The target is a nucleotidyltransferase domain-containing protein from Cytophagales: METTYQPKALSPDQLQALSQEVKQALTELYGERLAQVVLYGSYARGDFRAESDIDYMVILNDTEVKSANEIRYMIDAVYDLSEKHTTLISVKPTSLKKYLQSDLFLYQDVRREGKVV

The starting binder is a nanobody, numbered sequentially along its chain: DVQLVESGGGLVQPGGSLRLSCAASGFISSINVMSWFRQAPGKEREFIGAILLSLDGAYYAVSEKGRFTISRDNSKNTLYLQMNSLRPEDTAVYYCAASSNLVPNEGPDNYNYWGQGTLVTVSS

Predicted starting complex, target first:
């Protein structure tokens, strides 16, 4: 018996639904620590492909954010949503200060191209 | 329910200076970010910079290599754009924008409120 996996890009309506579920799940998890969720990458630009991840920056009010710790904290919620929507969700936790001030290309791109969820 | 009104535009010679104002009124307690954009003829709106109105007062700007300065009046929700060393390519309609989002962003789609714009013409 042969199983075929065919990744498909999300439609605009599907992307909006996923983004709202991500925002809701992270709001429940983080409460007042959550400043904003920002969609970035190919889905924010519109040049995504079927295999493209859906990228979210998770901006926290904490003065310092340790990415590995925050990914461990949110990973079960992220995997549940990835499975539900049959897609790959990539998250990047960061502090508000780093979002505003970092000169790294990732942060420049998110500030330029990101869509607030 | 939030109104933004720009003023201070006009005709200026190259090398000159101009100060734009943006007054916010209405339900201004919902605003967290104010920003300046401009739109030259035939071009898309371009982000100039933004200020967070929170207690931290963080400021963020991306263009003009120090020719433009964004500031605000401490006593009110008025945003300023000081433009120095003006060039003909700075000719544009300048827009004030505001958002209830907690972070600034360079994309115009992330802003809820827009002013009518004020025209700046830099004659060659």
């Amino acid at each position: 018996m042969e199983t075929t996996y065919q990744p498909k890009a999300l439609s605009p309506d599907q992307l909006q639904a996923l983004s709202q579920e991500v925002k809701q799940a992270l709001t429940e998890l983080y409460g007042e620590r959550l400043a904003q969720v920002v969609l970035y990458g190919s889905y924010a630009r519109g040049d995504f492909r079927a295999e493209s991840d859906i990228d979210y920056m998770v901006i926290l009010n904490d003065t310092e954010v340790k990415s590995a710790n925050e990914i461990r904290y949110m990973i079960d919620a992220v995997y549940d949503l990835s499975e539900k929507h049959t897609t790959l969700i990539s998250v990047k936790p960061t502090s508000l200060k780093k979002y505003l001030q970092s000169d790294l290309f990732l942060y420049q791109d998110v500030r330029r191209e990101g869509k607030v969820v | 329910d939030v109104q933004l009104v720009e003023s201070g535009g006009g005709l200026v010679q190259p090398g000159g200076s101009l100060r734009l104002s943006c007054a916010a009124s209405g339900f201004i307690s919902s605003i967290n970010v104010m920003s300046w954009f401009r739109q030259a003829p035939g071009k898309e709106r371009e982000f100039i910079g933004a200020i967070l109105l929170s207690l931290d007062g963080a400021y963020y700007a991306v263009s003009e290599k120090g020719r433009f300065t964004i500031s605000r009046d401490n006593s009110k929700n008025t945003l300023y754009l000081q433009m120095n060393s003006l060039r003909p390519e700075d000719t544009a309609v300048y827009y004030c924008a505001a958002s209830s989002n907690l972070v600034p962003n360079e994309g115009p789609d992330n802003y809820n409120y827009w002013g009518q714009g004020t025209l700046v013409t830099v004659s060659s």

Every structure and binding outcome here comes from prediction, and none has been measured.

If we introduce N101→E and N110→Q together into the binder's CDR3 loop, should we expect an improvement? No, expect a steep decline in predicted binding. In the starting design, our first template, both asparagines rest against target V116, and N110 also hydrogen-bonds to the backbone of target G114 and V116. The mutant cannot be placed on the target with any confidence. Longer side chains may spoil a close fit, or the new charge may be unwelcome, but we cannot separate the two mutations. We keep neither.

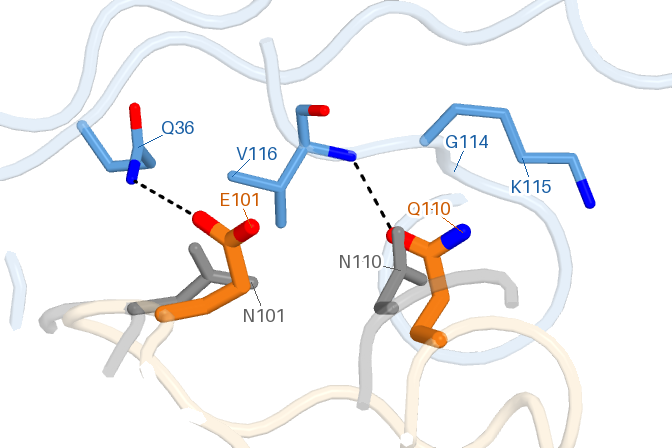
N101→E and N110→Q are shown with old side chains in gray, new ones in orange, and target Q36, G114, K115 and V116 in blue. Dashes in these pictures mark polar contacts in a single prediction; the description keeps to bonds found in a majority of the models.

Does the pair N101→G and V103→T leave the binder holding the target better or worse than the template does? Worse, by prediction. Glycine gives up the contact with target V116 and only grazes Q36. Threonine keeps valine's target neighbours, Q36, I59, L96 and Y99, but brings a hydroxyl into largely hydrophobic company. Binder L52 also loses its packing against target L100. Either mutation could be responsible, and the template stands.

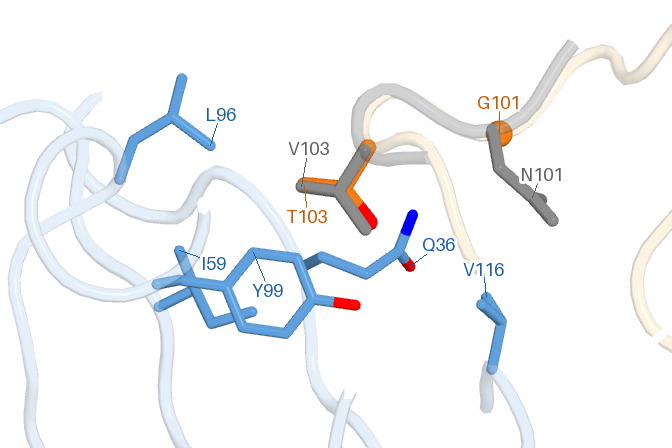
N101→G and V103→T appear with target Q36, I59, L96, Y99 and V116.

Is G107→L, further along CDR3, bad news for binding? No, the predicted news is neutral. Glycine only brushes target R111 and R112, whereas leucine lies against target K115. Meanwhile the salt bridge from binder D109 to K115 disappears, as does binder L52's packing on target L100. Gains and losses may roughly cancel, and we stay with glycine.

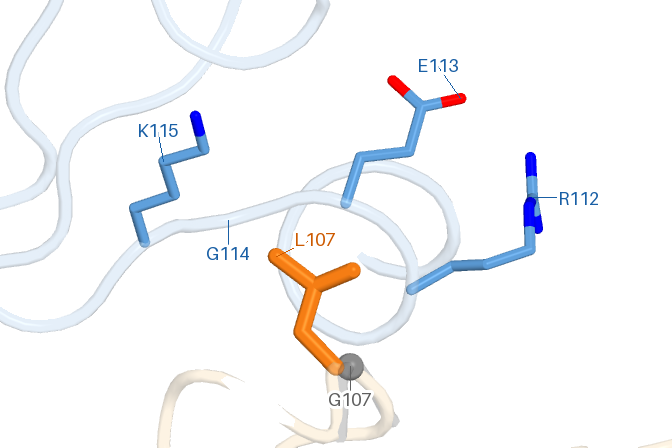
G107→L is drawn beside target R112, E113, G114 and K115.

Is binding preserved, improved or reduced following N101→Y on its own? Reduced, according to the prediction. Tyrosine leans on target V116 just as asparagine does, so the large ring finds no new partner, and binder L52 again slips off target L100. These contacts do not clearly explain the decline, though this part of the loop may simply accommodate a large ring poorly. Asparagine stays.

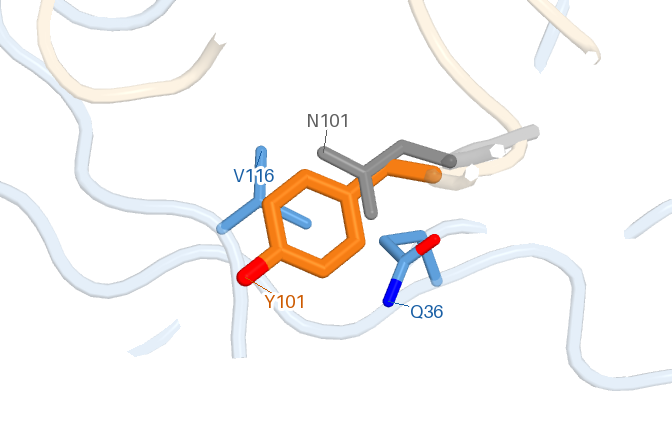
N101→Y is shown with target Q36 and V116.

Will the target be bound less tightly after N105→L, in the middle of CDR3? No, it is predicted to be bound more tightly. Asparagine hydrogen-bonds to target Y99 and to the backbone of R111 and G114. Leucine trades those bonds for packing against target V38, G114 and V116. A polar group must shed water to form buried hydrogen bonds, so its net gain can be small, and covering two valines with a hydrophobic side chain probably pays more. Notice that binder L52 loses its packing on target L100 here too, so that loss need not doom a mutant. This mutant becomes the template.

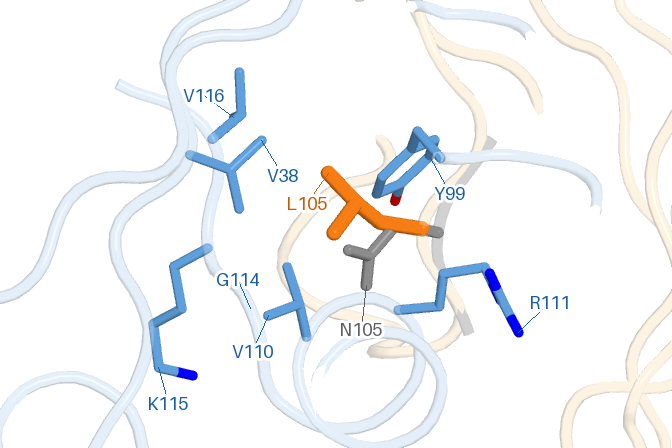
N105→L appears among target residues including V38, Y99, R111, G114 and V116.

Should we expect the binder to improve if we now introduce G107→H? No, the predicted decline is large. Glycine makes only glancing contact with target R111 and R112, and with histidine no reliable binding arrangement emerges. Perhaps the loop benefits from glycine's backbone freedom, or the ring fits poorly near the arginines. Leucine is tolerated here in the earlier template, however, so neither lost flexibility nor bulk is a complete explanation. We discard the mutation.

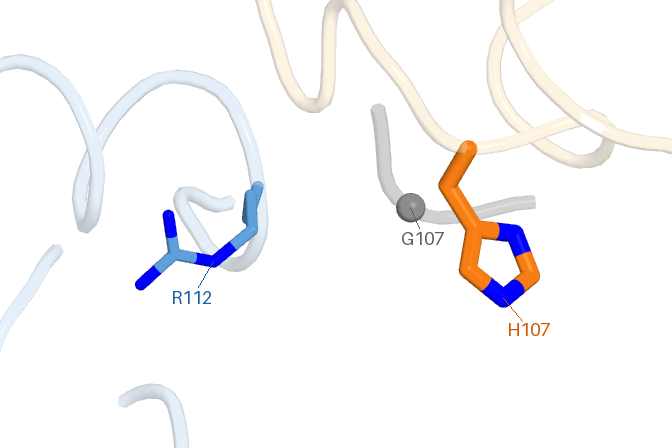
G107→H is drawn next to target R112.

With N112→H, near the end of its CDR3, does the binder grip the target more firmly or more loosely than the template does? Neither, as computed binding looks about equal. Asparagine and histidine alike keep up no lasting contact with the target, which probably explains the indifference. The template is unchanged.

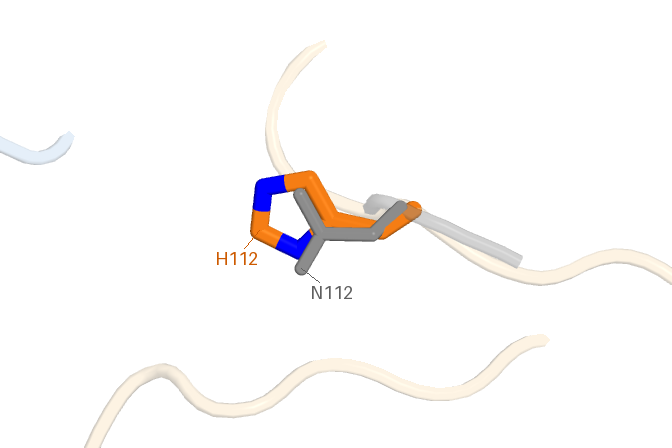
N112→H is shown with no target residue near enough to draw.

Now, is E106→S in CDR3 bad news? Yes, predicted binding suffers badly. Glutamate makes a backbone-to-backbone hydrogen bond with target R111 and lies along R111 and R112. Serine keeps that bond and adds hydrogen bonds to the backbone of both arginines, but the packing is gone. Elsewhere, binder V103 loses target L96, and binder D109 loses its salt bridge to target K115. A long acidic side chain seems to suit this basic patch, and extra hydrogen bonds apparently cannot replace it. We retain glutamate.

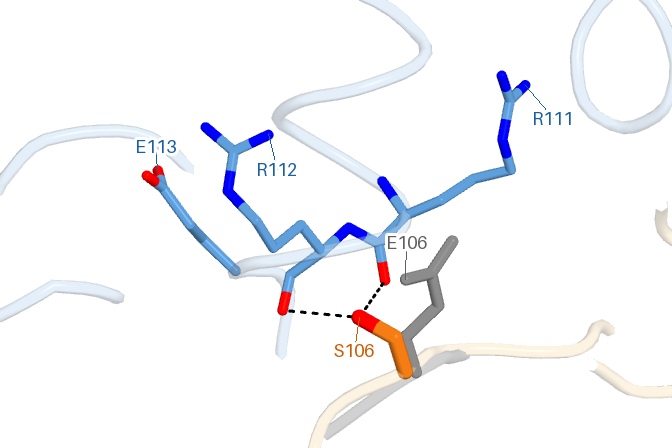
E106→S appears with target R111, R112 and E113.

Does G107→D, right next door, preserve, improve or reduce binding? It reduces predicted binding sharply. Glycine's light touch on target R111 and R112 gives way to an aspartate with no lasting contact, and the binder shifts position. Binder L52 now meets target L100, and binder L55 meets target L96 and K97, but binder L102 leaves target A35, and binder V103 leaves target Q36 and I59. The new contacts appear to be poor compensation for dislodging CDR3, and an acid near arginines is no guarantee of a salt bridge. Glycine stays.

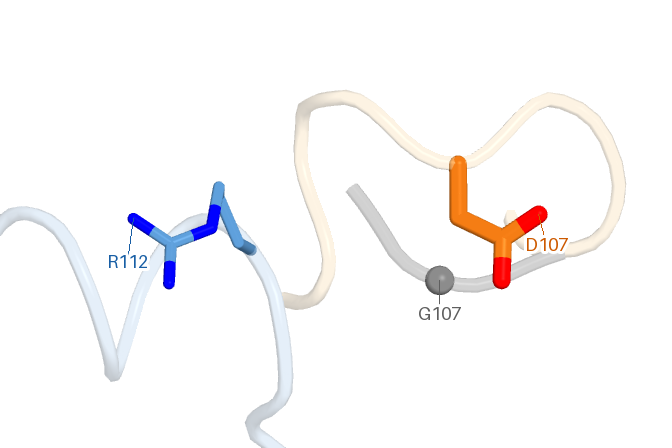
G107→D is shown alongside target R112.

Will the target be held less tightly after P104→D? Yes, far less tightly in the prediction. This CDR3 proline sits against target L100 while its backbone hydrogen-bonds to target Y99. The mutant yields no trustworthy complex, so we have no new contacts to read. Plausibly, aspartate both removes the ring that stiffens the loop and puts a charge beside a leucine. The template keeps its proline.

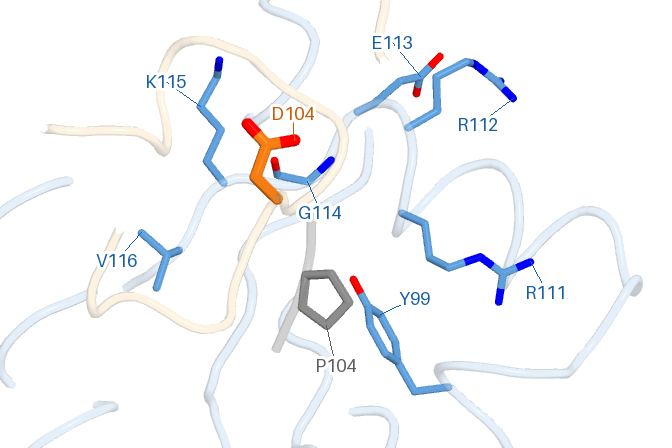
P104→D is laid onto the template's pose, with target residues including Y99, R111, G114 and V116.

If we introduce V103→E, one residue earlier, should we expect a better binder? No, expect a much worse one. Valine nestles among target Q36, I59, L96 and Y99, while the glutamate mutant has no dependable placement. Burying a carboxylate among mostly hydrophobic residues is costly, and that is the likely trouble. We hold on to valine.

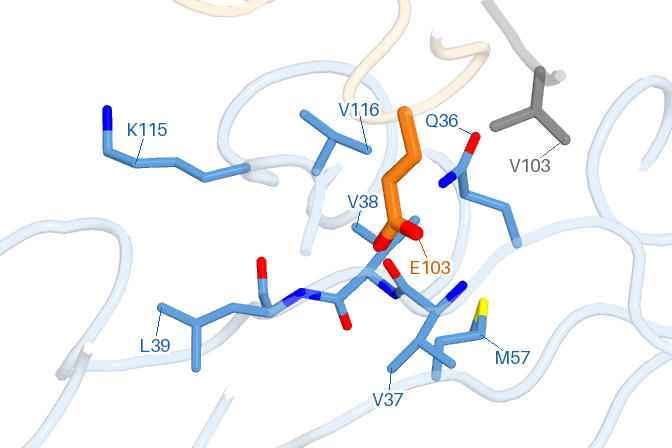
V103→E is overlaid on the template's pose, with target residues including Q36, V38, M57 and V116.

Does L102→S, also in CDR3, leave us better or worse off than the template? Better, as modelled. Leucine touches target A35 and makes a backbone hydrogen bond to target Q36. Serine preserves both interactions and adds a hydrogen bond to the backbone of A35. Leucine's bulk seems unnecessary against this strand, where a small hydroxyl can find a partner. L102→S joins N105→L in the template.

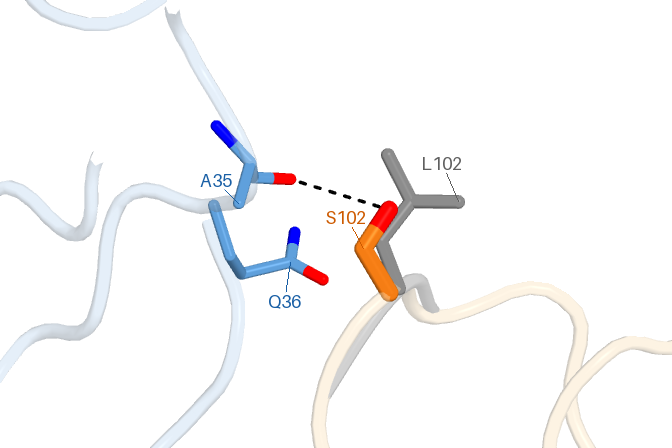
L102→S is drawn with target A35 and Q36.

Is S100→T, early in the binder's CDR3, bad news for binding? Yes, predicted binding falls. Neither serine nor threonine holds a steady contact with the target, and the only change elsewhere is that binder L105 gains packing against target R111. The contacts do not explain this result, although a branched side chain might alter the loop's preferred shape. Serine remains.

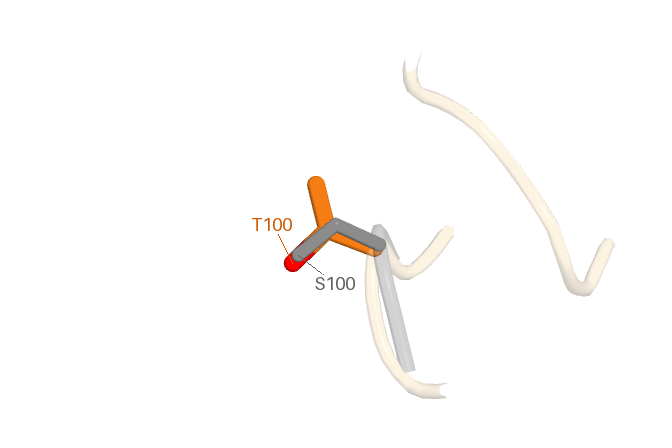
S100→T appears without target residues, none being close enough to draw.

Is binding preserved, improved or reduced following L52→I and G57→L, both in CDR2? Improved, the prediction says. In the template, L52 only skims target L96 and L100, and G57 has no consistent contact. Now I52 packs against L100, L57 touches it lightly, and binder Y59 settles against it as well. Together they seem to enclose this target leucine in a hydrophobic cluster, though we cannot credit either mutation alone. Both enter the template.

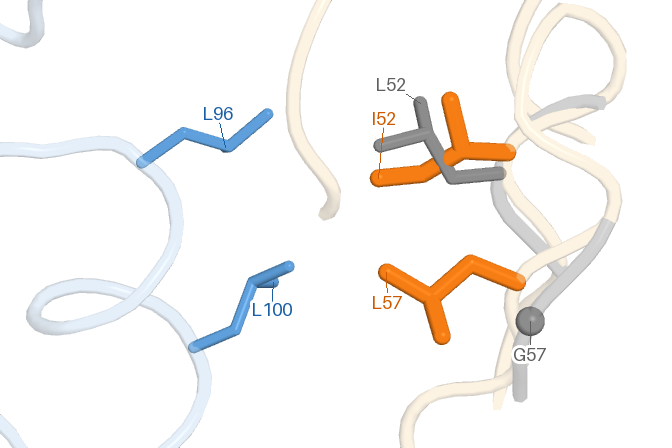
L52→I and G57→L are shown with target L96 and L100.

Will the target be bound less tightly after D109→G in CDR3? No, about equally tightly, by prediction. Aspartate forms a salt bridge with target K115, and glycine offers no stable contact in its place. Water competes well for charged groups, so this bridge may contribute little overall. With nothing gained, the template keeps aspartate.

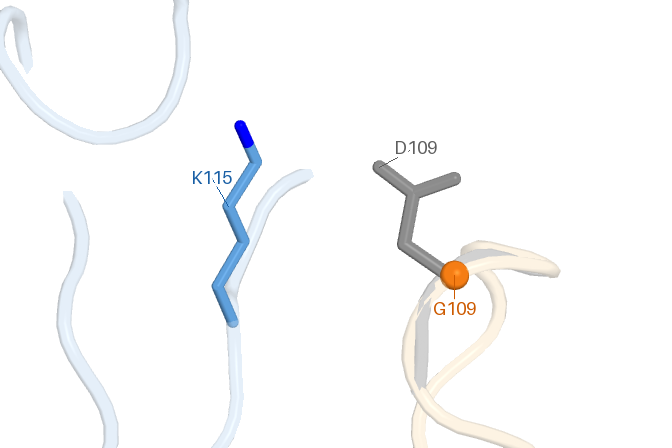
D109→G is drawn beside target K115.

The best design overall carries L52→I, G57→L, L102→S and N105→L, and is predicted to bind far better than the start, with a confidently modelled interface: DVQLVESGGGLVQPGGSLRLSCAASGFISSINVMSWFRQAPGKEREFIGAIILSLDLAYYAVSEKGRFTISRDNSKNTLYLQMNSLRPEDTAVYYCAASSNSVPLEGPDNYNYWGQGTLVTVSS

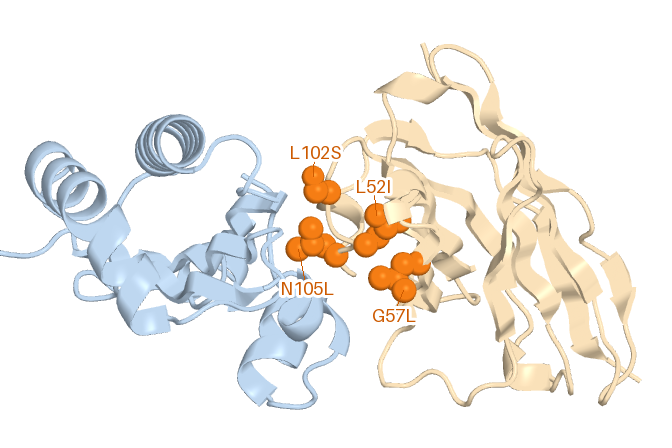
The whole final complex is shown with the target in pale blue, the binder in pale orange, and side chains that differ from the start as orange spheres.

So what does this target want from a binder? The predictions favor a CDR3 with a hydrophobic centre: V103 among target Q36, I59, L96 and Y99, P104 against target L100, and L105 against target V38 and G114. Around that centre they favor compact polar residues, with S102 hydrogen-bonding to target A35 and Q36, N101 resting on target V116, and N110 bonding to the target backbone at G114 and V116, though N110 is never tested alone. At binder position 106 they favor the long, acidic glutamate along target R111 and R112. From CDR2, they favor hydrophobic side chains gathered around target L100, with binder Y59 also hydrogen-bonding to target R111 and framework V62 touching target Q108.

The same predictions argue against acids at binder positions 103 and 104, serine at 106, histidine or aspartate at 107, tyrosine at 101 and threonine at 100. They are largely indifferent to histidine at binder position 112 and to losing the D109 salt bridge. Above all, they favor matching each side chain to its surroundings over simply collecting hydrogen bonds.